# Nanobody substitutions against HapK

The target is the REDY-like protein HapK from Actinomycetes.

Target sequence: MAHRVFFLNKLREGVDPAAYEQWVRQTDYPMARGFPSIERYEVTKLDATLEGGPPAYHYLEVLEITSIDEYRETLATPEFRQLLDEWSQFVASTESIHGGIIE

Starting nanobody, numbered sequentially along the chain: QVQLVESGGGLVQPGRSLRLSCAASGYTYPLPLPAWYRQAPGKQRELVASINSAGLTDYADSVKGRFTISRDNGKNTVYLQMNSLKPEDTAVYYCNVQYLGYWGQGTQVTVSS

Here is the predicted structure of the unmutated complex.
Amino acid sequence: MAHRVFFLNKLREGVDPAAYEQWVRQTDYPMARGFPSIERYEVTKLDATLEGGPPAYHYLEVLEITSIDEYRETLATPEFRQLLDEWSQFVASTESIHGGIIE
Amino acid sequence: QVQLVESGGGLVQPGRSLRLSCAASGYTYPLPLPAWYRQAPGKQRELVASINSAGLTDYADSVKGRFTISRDNGKNTVYLQMNSLKPEDTAVYYCNVQYLGYWGQGTQVTVSS
Repeated sequence: MAHRVFFLNKLREGVDPAAYEQWVRQTDYPMARGFPSIERYEVTKLDATLEGGPPAYHYLEVLEITSIDEYRETLATPEFRQLLDEWSQFVASTESIHGGIIE
Repeated sequence: QVQLVESGGGLVQPGRSLRLSCAASGYTYPLPLPAWYRQAPGKQRELVASINSAGLTDYADSVKGRFTISRDNGKNTVYLQMNSLKPEDTAVYYCNVQYLGYWGQGTQVTVSS
């Protein structure tokens, strides 16, 4: 059964969204998608609430993972921790939750 | 196994200062985005400040100009200098490493006359 992790991210004040998005395409996607525990990885720019107001978060990360235990092992690798160091140059804070898909 | 231990909390009068420390062990890299959170009784935990490995900081609006986050990578320690304390700053303060989900046990700060 597919398992997903969601991160709701706020960018750091003064960060150019285009620079973050370029980093996502050039670095984040190739590295994150290369880990065996990460089967899919997508970043969505959040445009607005359905009422047309500003969103509370700037970006949503959605991961499809093999299991939460295998994913936690990936988080502990030096390669992933270096990726997080780069990510922290753009992202000020994140909230996360995970769960299984209802098929 | 990563452990985060907070210290420096206490009871202080309004207008005074406290300095919180968070010592990390079991982690061999610079912490990528350590942060301070706080939780008042009956409220959700809220972000207070964060600092990345390059020293870039972010603050909640309610603490800007009064609180300063800093880090000493040689000691793998993160600090929160809290000046001009107000009763609404009363909370348990937690150290956290964002994304990785490591949390300390918390330290109580009480601002009361």

All structures and binding effects here are computed rather than measured, so any of them may be mistaken.

## The Arg12 loop and the helical leucines

What do Asp58Ser and Leu100Arg do together? In the binder's CDR2, Asp58 forms a salt bridge with target Arg12 and touches Ala92. Leu100, in CDR3, lies against target Leu75 and Leu84.

Result: Computed binding drops sharply, so the starting design remains the parent. The mutant has no reliable placement on the target. A charge among leucines could be costly, but either substitution might be responsible.

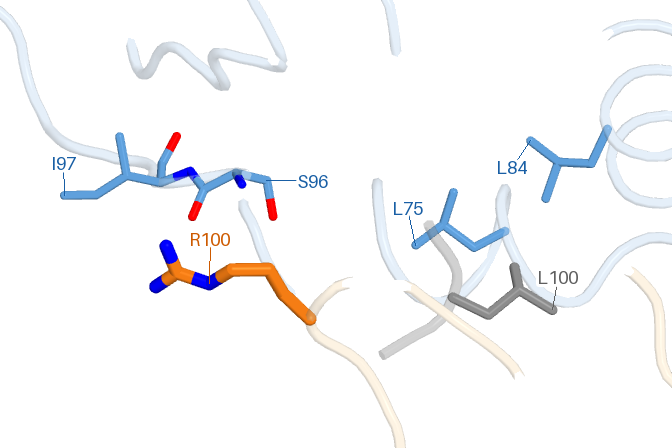
Leu100Arg, laid onto the parent's pose near target Leu75 and Leu84, with the old side chain gray, the new one orange and target residues blue. In every panel, a dashed line is a polar contact in that particular model; the discussion ignores those that don't recur across predictions.

What about Asp58Ser alone, replacing the binder's partner for target Arg12?

Result: This mutant comes out ahead in the prediction and becomes the parent. Ser58 only grazes target Arg12 and Ala92, so contacts do not explain the gain. The salt bridge appears dispensable, which points to Arg100 as the previous mutant's problem.

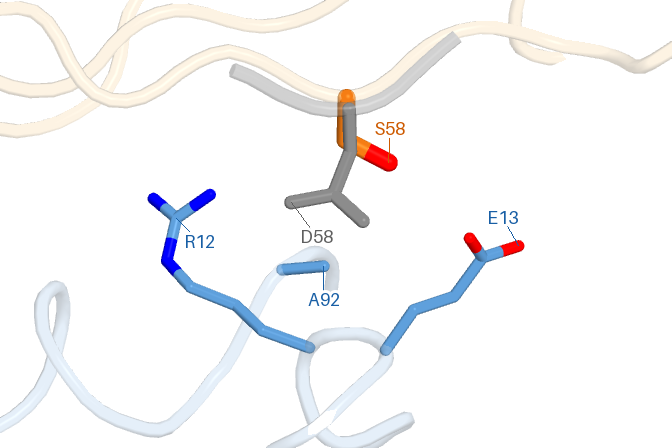
Asp58Ser beside target Arg12, Glu13 and Ala92.

## The pocket around Phe7 and Glu61

How does Pro30Glu with Tyr99Val fare? The backbone of CDR1's Pro30 hydrogen-bonds to target Arg81. Tyr99, in CDR3, sits among target Phe7, Leu75, Phe80, Leu84 and Trp87 and hydrogen-bonds to Glu61.

Result: Computed binding goes down, and the parent stays. Glu30 makes no lasting contact, while Val99 reaches only target Phe7, Leu84 and Trp87. Binder Tyr37 gains a hydrogen bond to target Thr94, but the binder's Tyr29 and Leu100 lose contacts. Valine may be too short for this pocket, though Glu30 could share the blame.

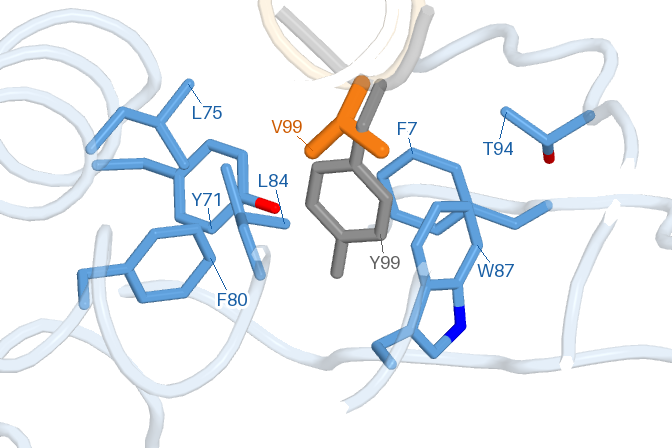
Tyr99Val among target Phe7, Leu75, Phe80, Leu84 and Trp87.

And Tyr29Glu with Tyr99Leu? CDR1's Tyr29 rests on target Pro78 and Arg81, while Tyr99 occupies the pocket.

Result: The mutant falls far behind in the prediction. Glu29 forms a salt bridge with target Arg81, but Leu99 touches only Leu84 and Trp87, and binder Leu100 loses target Leu84. The new ion pair may not offset a poorly filled pocket with no partner for Glu61.

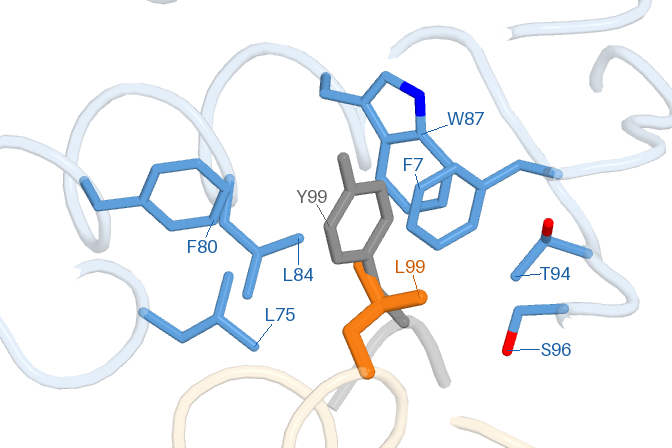
Tyr99Leu near target Phe7, Leu84 and Trp87.

What happens with Tyr99Lys, where the tyrosine meets both the pocket's hydrophobic wall and target Glu61?

Result: Computed binding goes down, leaving the parent unchanged. Lys99 forms a salt bridge with target Glu61 and lies along Phe7, Leu84 and Trp87, and binder Tyr37 bonds to the backbone of target Thr94. In this setting, those contacts seem not to repay the loss of target Leu75 and Phe80.

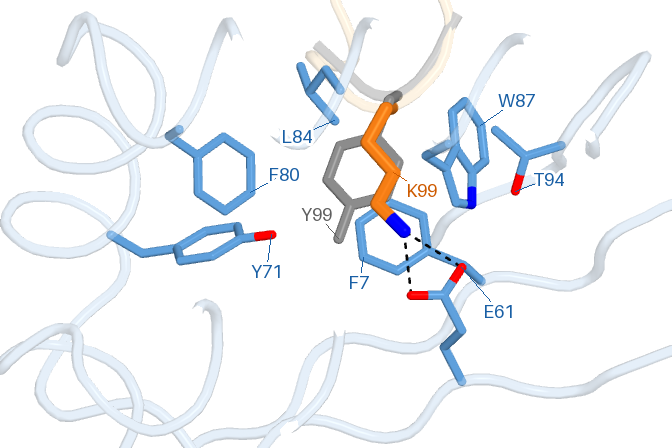
Tyr99Lys with target Phe7, Glu61, Leu84 and Trp87.

What if Pro34Val accompanies Tyr99Lys? Unlike the pocket tyrosine, Pro34 at the end of CDR1 has no persistent contact with the target.

Result: The pair comes out ahead in the prediction, and both substitutions enter the parent. Lys99 makes the same contacts as in the previous mutant, and Val34 makes none that last. Although binder Tyr29 leaves target Pro78, the binder's Tyr37, Leu47 and Gln98 gain contacts with target Glu95, Ser93 and Thr94, respectively. Since Lys99 alone fell behind, Val34 makes the difference here, perhaps by letting the binder settle against that target strand.

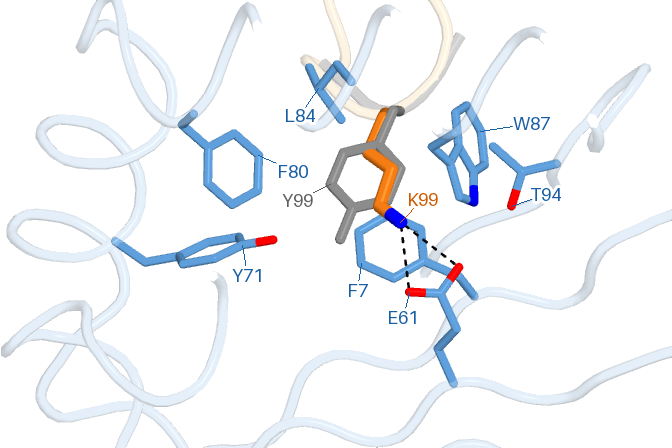
Tyr99Lys in the Pro34Val mutant, with target Phe7, Glu61, Trp87 and Thr94.

## The helix from Arg81 to Gln89

What follows from Tyr29Glu with Leu33Ile? Binder Tyr29 now only brushes target Arg81, while CDR1's Leu33 rests against target Trp87 and Ser88.

Result: Computed binding goes down, so neither is kept. Glu29 also just brushes target Arg81, although binder Tyr27 gains a hydrogen bond to it. Ile33 retains target Ser88 but loses Trp87, suggesting that its earlier branching may fit less well.

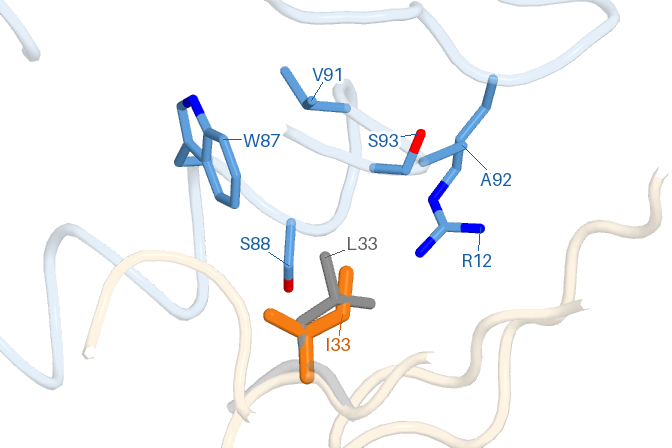
Leu33Ile beside target Trp87 and Ser88.

Does Ala54Leu matter, at a CDR2 position with no regular target contact?

Result: The prediction is about level, and the parent stays. Leu54 reaches target Gln89, but a hydrophobic touch on a polar side chain at the rim probably adds little.

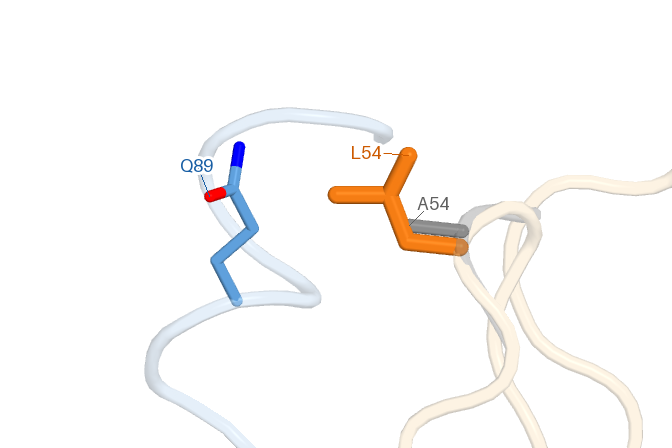
Ala54Leu next to target Gln89.

What does Tyr29Trp do, where the binder's tyrosine just skims target Arg81?

Result: Computed binding hardly moves, so Tyr29 remains. Trp29 lies more fully against target Arg81, a common arrangement for an aromatic ring and arginine, but apparently of little value here.

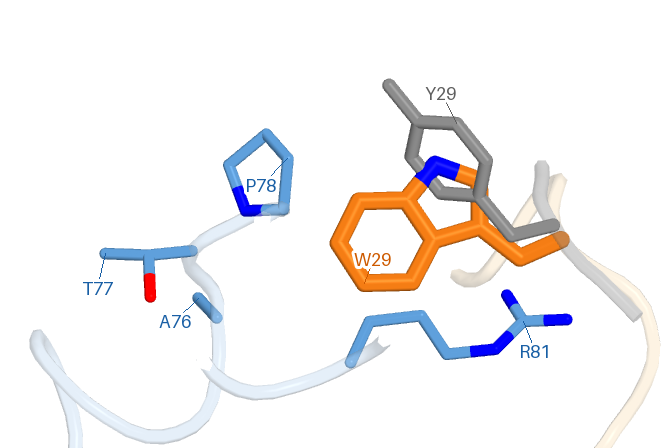
Tyr29Trp near target Pro78 and Arg81.

How does Leu33Asp with Lys99Tyr compare? Binder Leu33 touches target Trp87 and Ser88, while Lys99 pairs with target Glu61 and contacts Phe7, Leu84 and Trp87.

Result: The mutant comes out behind in the prediction. Tyr99 makes broad pocket contacts and hydrogen-bonds to target Glu61, but Asp33 only grazes its neighbors, and binder Tyr37 loses its bond to target Glu95. A carboxylate is probably a poor partner for target Trp87, though the substitutions are not separated.

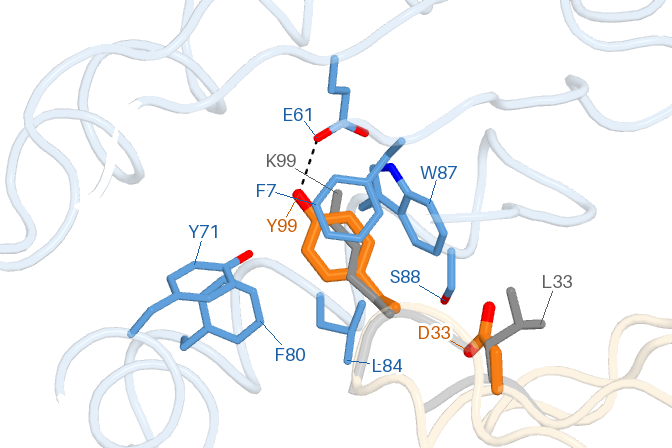
Lys99Tyr and Leu33Asp with target Phe7, Glu61, Trp87 and Ser88.

What about Pro30Val with Ser53Leu? In this parent, Pro30 has no lasting target contact, and CDR2's Ser53 hydrogen-bonds to target Asp85.

Result: Computed binding goes up, and this mutant becomes the parent. Leu53 gives up the hydrogen bond and only skims target Arg81 and Asp85. The Val30 backbone and binder Tyr27 both hydrogen-bond to target Arg81, and the binder's Lys99 and Leu100 reach target Phe80. The loops may sit better along the helix, but neither substitution can take sole credit.

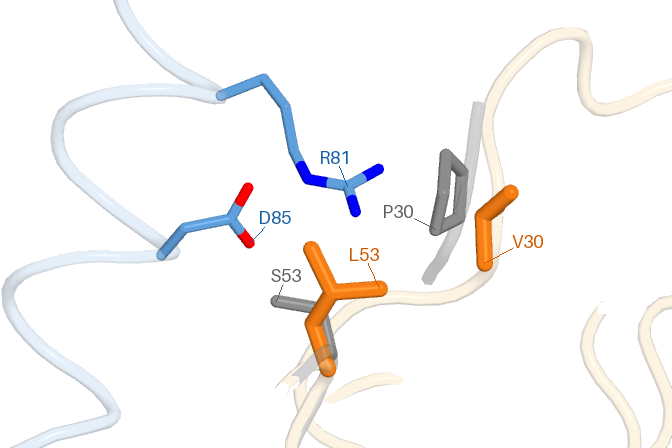
Ser53Leu and Pro30Val beside target Arg81 and Asp85.

What is the effect of Pro32Phe, replacing a CDR1 proline that nestles against target Arg81 and Leu84?

Result: In the prediction, it comes out behind the parent. Phe32 touches target Leu84, Trp87 and Ser88, but the hydrogen bonds from binder Tyr27 and Val30 to target Arg81 disappear, as does Lys99's contact with target Phe80. The compact proline probably holds CDR1 in a shape that supports them.

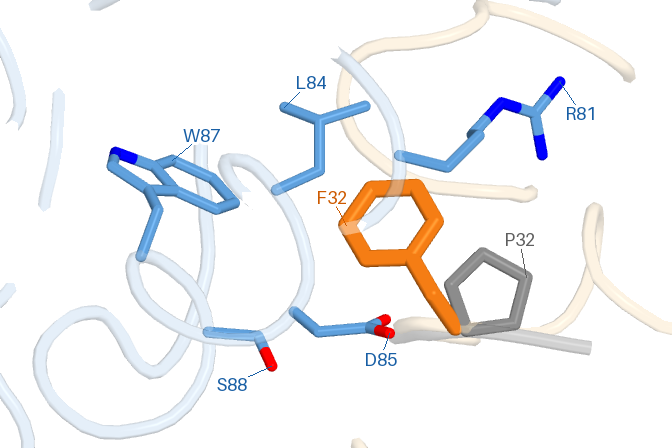
Pro32Phe along target Arg81, Leu84, Trp87 and Ser88.

And Leu53Tyr, where the binder's leucine makes only glancing contact with target Arg81 and Asp85?

Result: Computed binding is essentially unchanged, and Leu53 stays. Tyr53 lies against target Asp85 and Gln89 and hydrogen-bonds to the latter. As at binder position 54, reaching this polar rim seems to earn little.

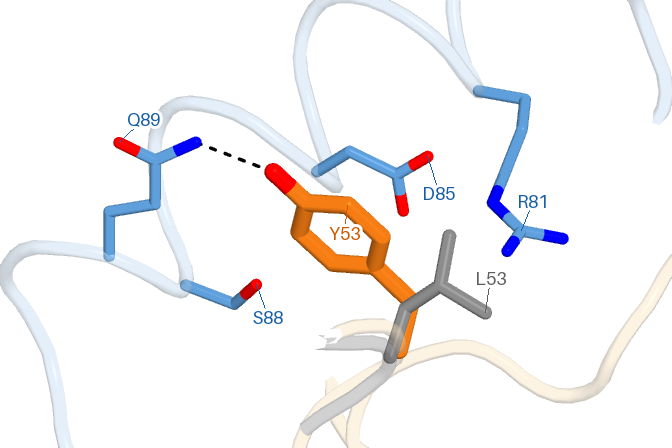
Leu53Tyr with target Asp85 and Gln89.

## Contacts across the loop, strand and helix

What do Leu56Ile and Ser58Arg do in CDR2? Leu56 leans on target Arg12, and Ser58 lightly touches Arg12 and Ala92.

Result: Computed binding falls steeply, and the parent stands. No dependable pose emerges. Repulsion between binder Arg58 and target Arg12 is plausible, but Ile56 may contribute.

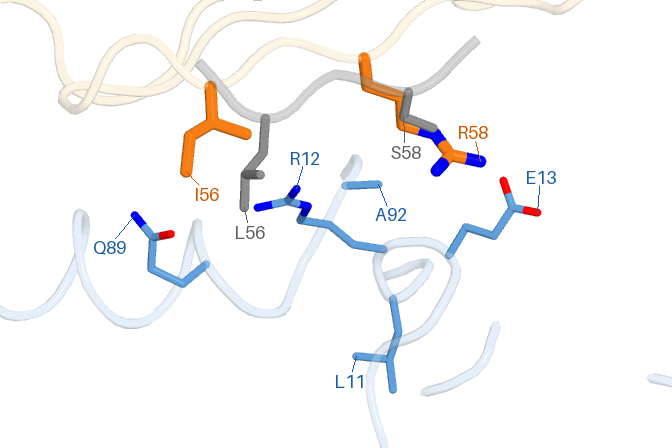
Ser58Arg and Leu56Ile near target Arg12, Glu13 and Ala92.

How does Asn52Leu fare? This CDR2 asparagine hydrogen-bonds to both the backbone and side chain of target Ser88.

Result: The mutant lands far behind in the prediction, with its position on the target uncertain. Leucine is similar in size but its side chain cannot hydrogen-bond, so the asparagine's amide probably helps anchor the loop.

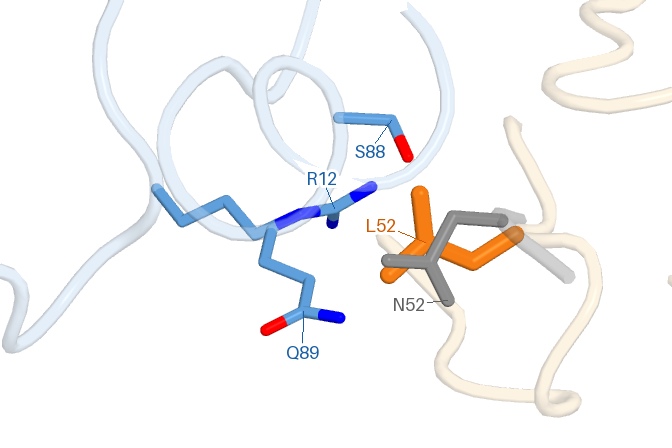
Asn52Leu near target Arg12, Ser88 and Gln89.

What happens with Gln98Arg and Lys99Arg in CDR3? Gln98 rests on target Thr94 and hydrogen-bonds to its backbone, while Lys99 pairs with target Glu61 inside the pocket.

Result: Computed binding goes down heavily, and no trustworthy pose is found. Arginine could in principle pair with target Glu61, but adjacent bulky, charged groups may not fit here. Their separate effects are unknown.

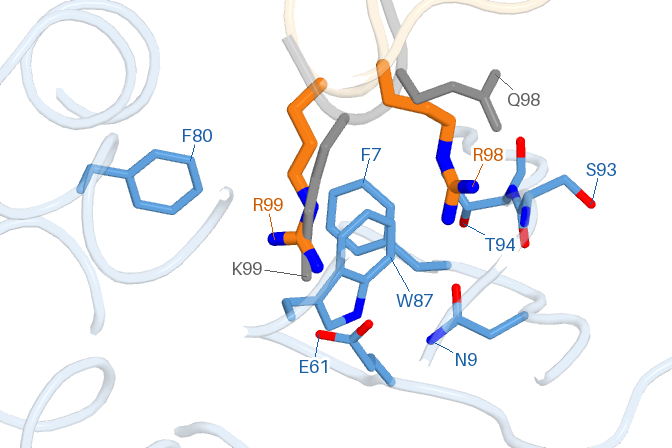
Lys99Arg and Gln98Arg, laid onto the parent's pose, near target Phe7, Glu61 and Thr94.

What about Ser50Tyr with Leu100Phe? CDR2's Ser50 hydrogen-bonds to the backbone of target Ala92, and binder Leu100 fits against target Leu75, Phe80 and Leu84.

Result: This pair comes out far behind in the prediction, without a convincing binding position. Both substitutions add a ring where the partners already meet closely, so either could crowd the interface.

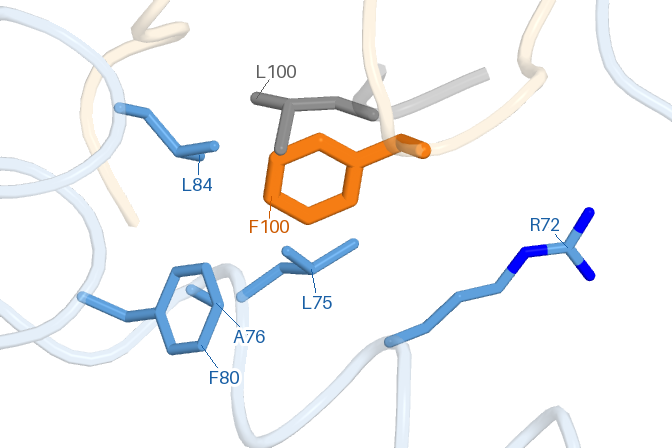
Leu100Phe near target Leu75, Phe80 and Leu84.

How do Pro32Trp and Leu56Thr compare with the parent? Binder Pro32 contacts target Arg81 and Leu84, and Leu56 contacts target Arg12.

Result: Computed binding drops a long way, and neither is adopted. Both new residues keep the old partners, yet the binder's hydrogen bonds to target Arg81 vanish, along with Lys99's contact with target Phe80. The same losses accompany Pro32Phe, which suggests a disturbed CDR1, although Thr56 may add to the damage.

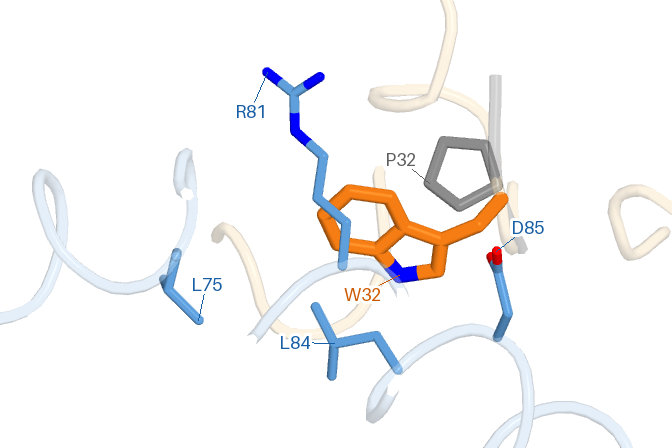
Pro32Trp near target Arg81, Leu84 and Asp85.

## What HapK asks of a binder

The best design carries Pro30Val, Pro34Val, Ser53Leu, Asp58Ser and Tyr99Lys. It comes out far ahead of the start in the prediction, with a confidently modelled interface.

Final sequence: QVQLVESGGGLVQPGRSLRLSCAASGYTYVLPLVAWYRQAPGKQRELVASINLAGLTSYADSVKGRFTISRDNGKNTVYLQMNSLKPEDTAVYYCNVQKLGYWGQGTQVTVSS

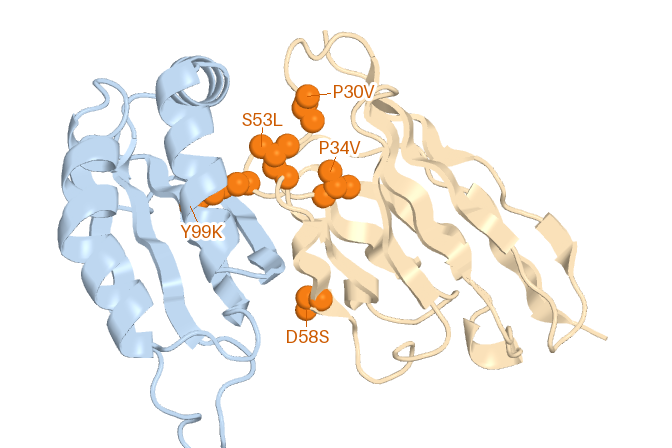
The final complex, with the target pale blue, the binder pale orange and side chains that differ from the start as orange spheres.

The predictions favor a residue at binder position 99 that spans the target's hydrophobic pocket and offers a polar tip to Glu61. Tyrosine does this, and so does lysine, which is favored when accompanied by Val34. Beside it, binder Leu100 covers target Leu75, Phe80 and Leu84, while Leu33 meets target Trp87.

Around this core, the predictions favor hydrogen bonds: binder Asn52 to target Ser88, binder Ser50, Gln98 and Tyr37 to the target's Ala92–Glu95 strand, and binder Tyr27 and the Val30 backbone to target Arg81, with a compact Pro32 nearby. At the target loop, binder Leu56 rests on Arg12 and Lys64 pairs with Glu13, while position 58 does better with serine than aspartate.

Extra bulk at binder positions 29, 53 and 54 brings no clear computed gain. The predictions argue against leucine at 52, an aromatic ring at 32 and arginine at 100. Less certainly, because they appear only in paired substitutions, they also disfavor short hydrophobic residues at 99, isoleucine or aspartate at 33, added rings at 50 and 100, and arginine at 58, 98 or 99.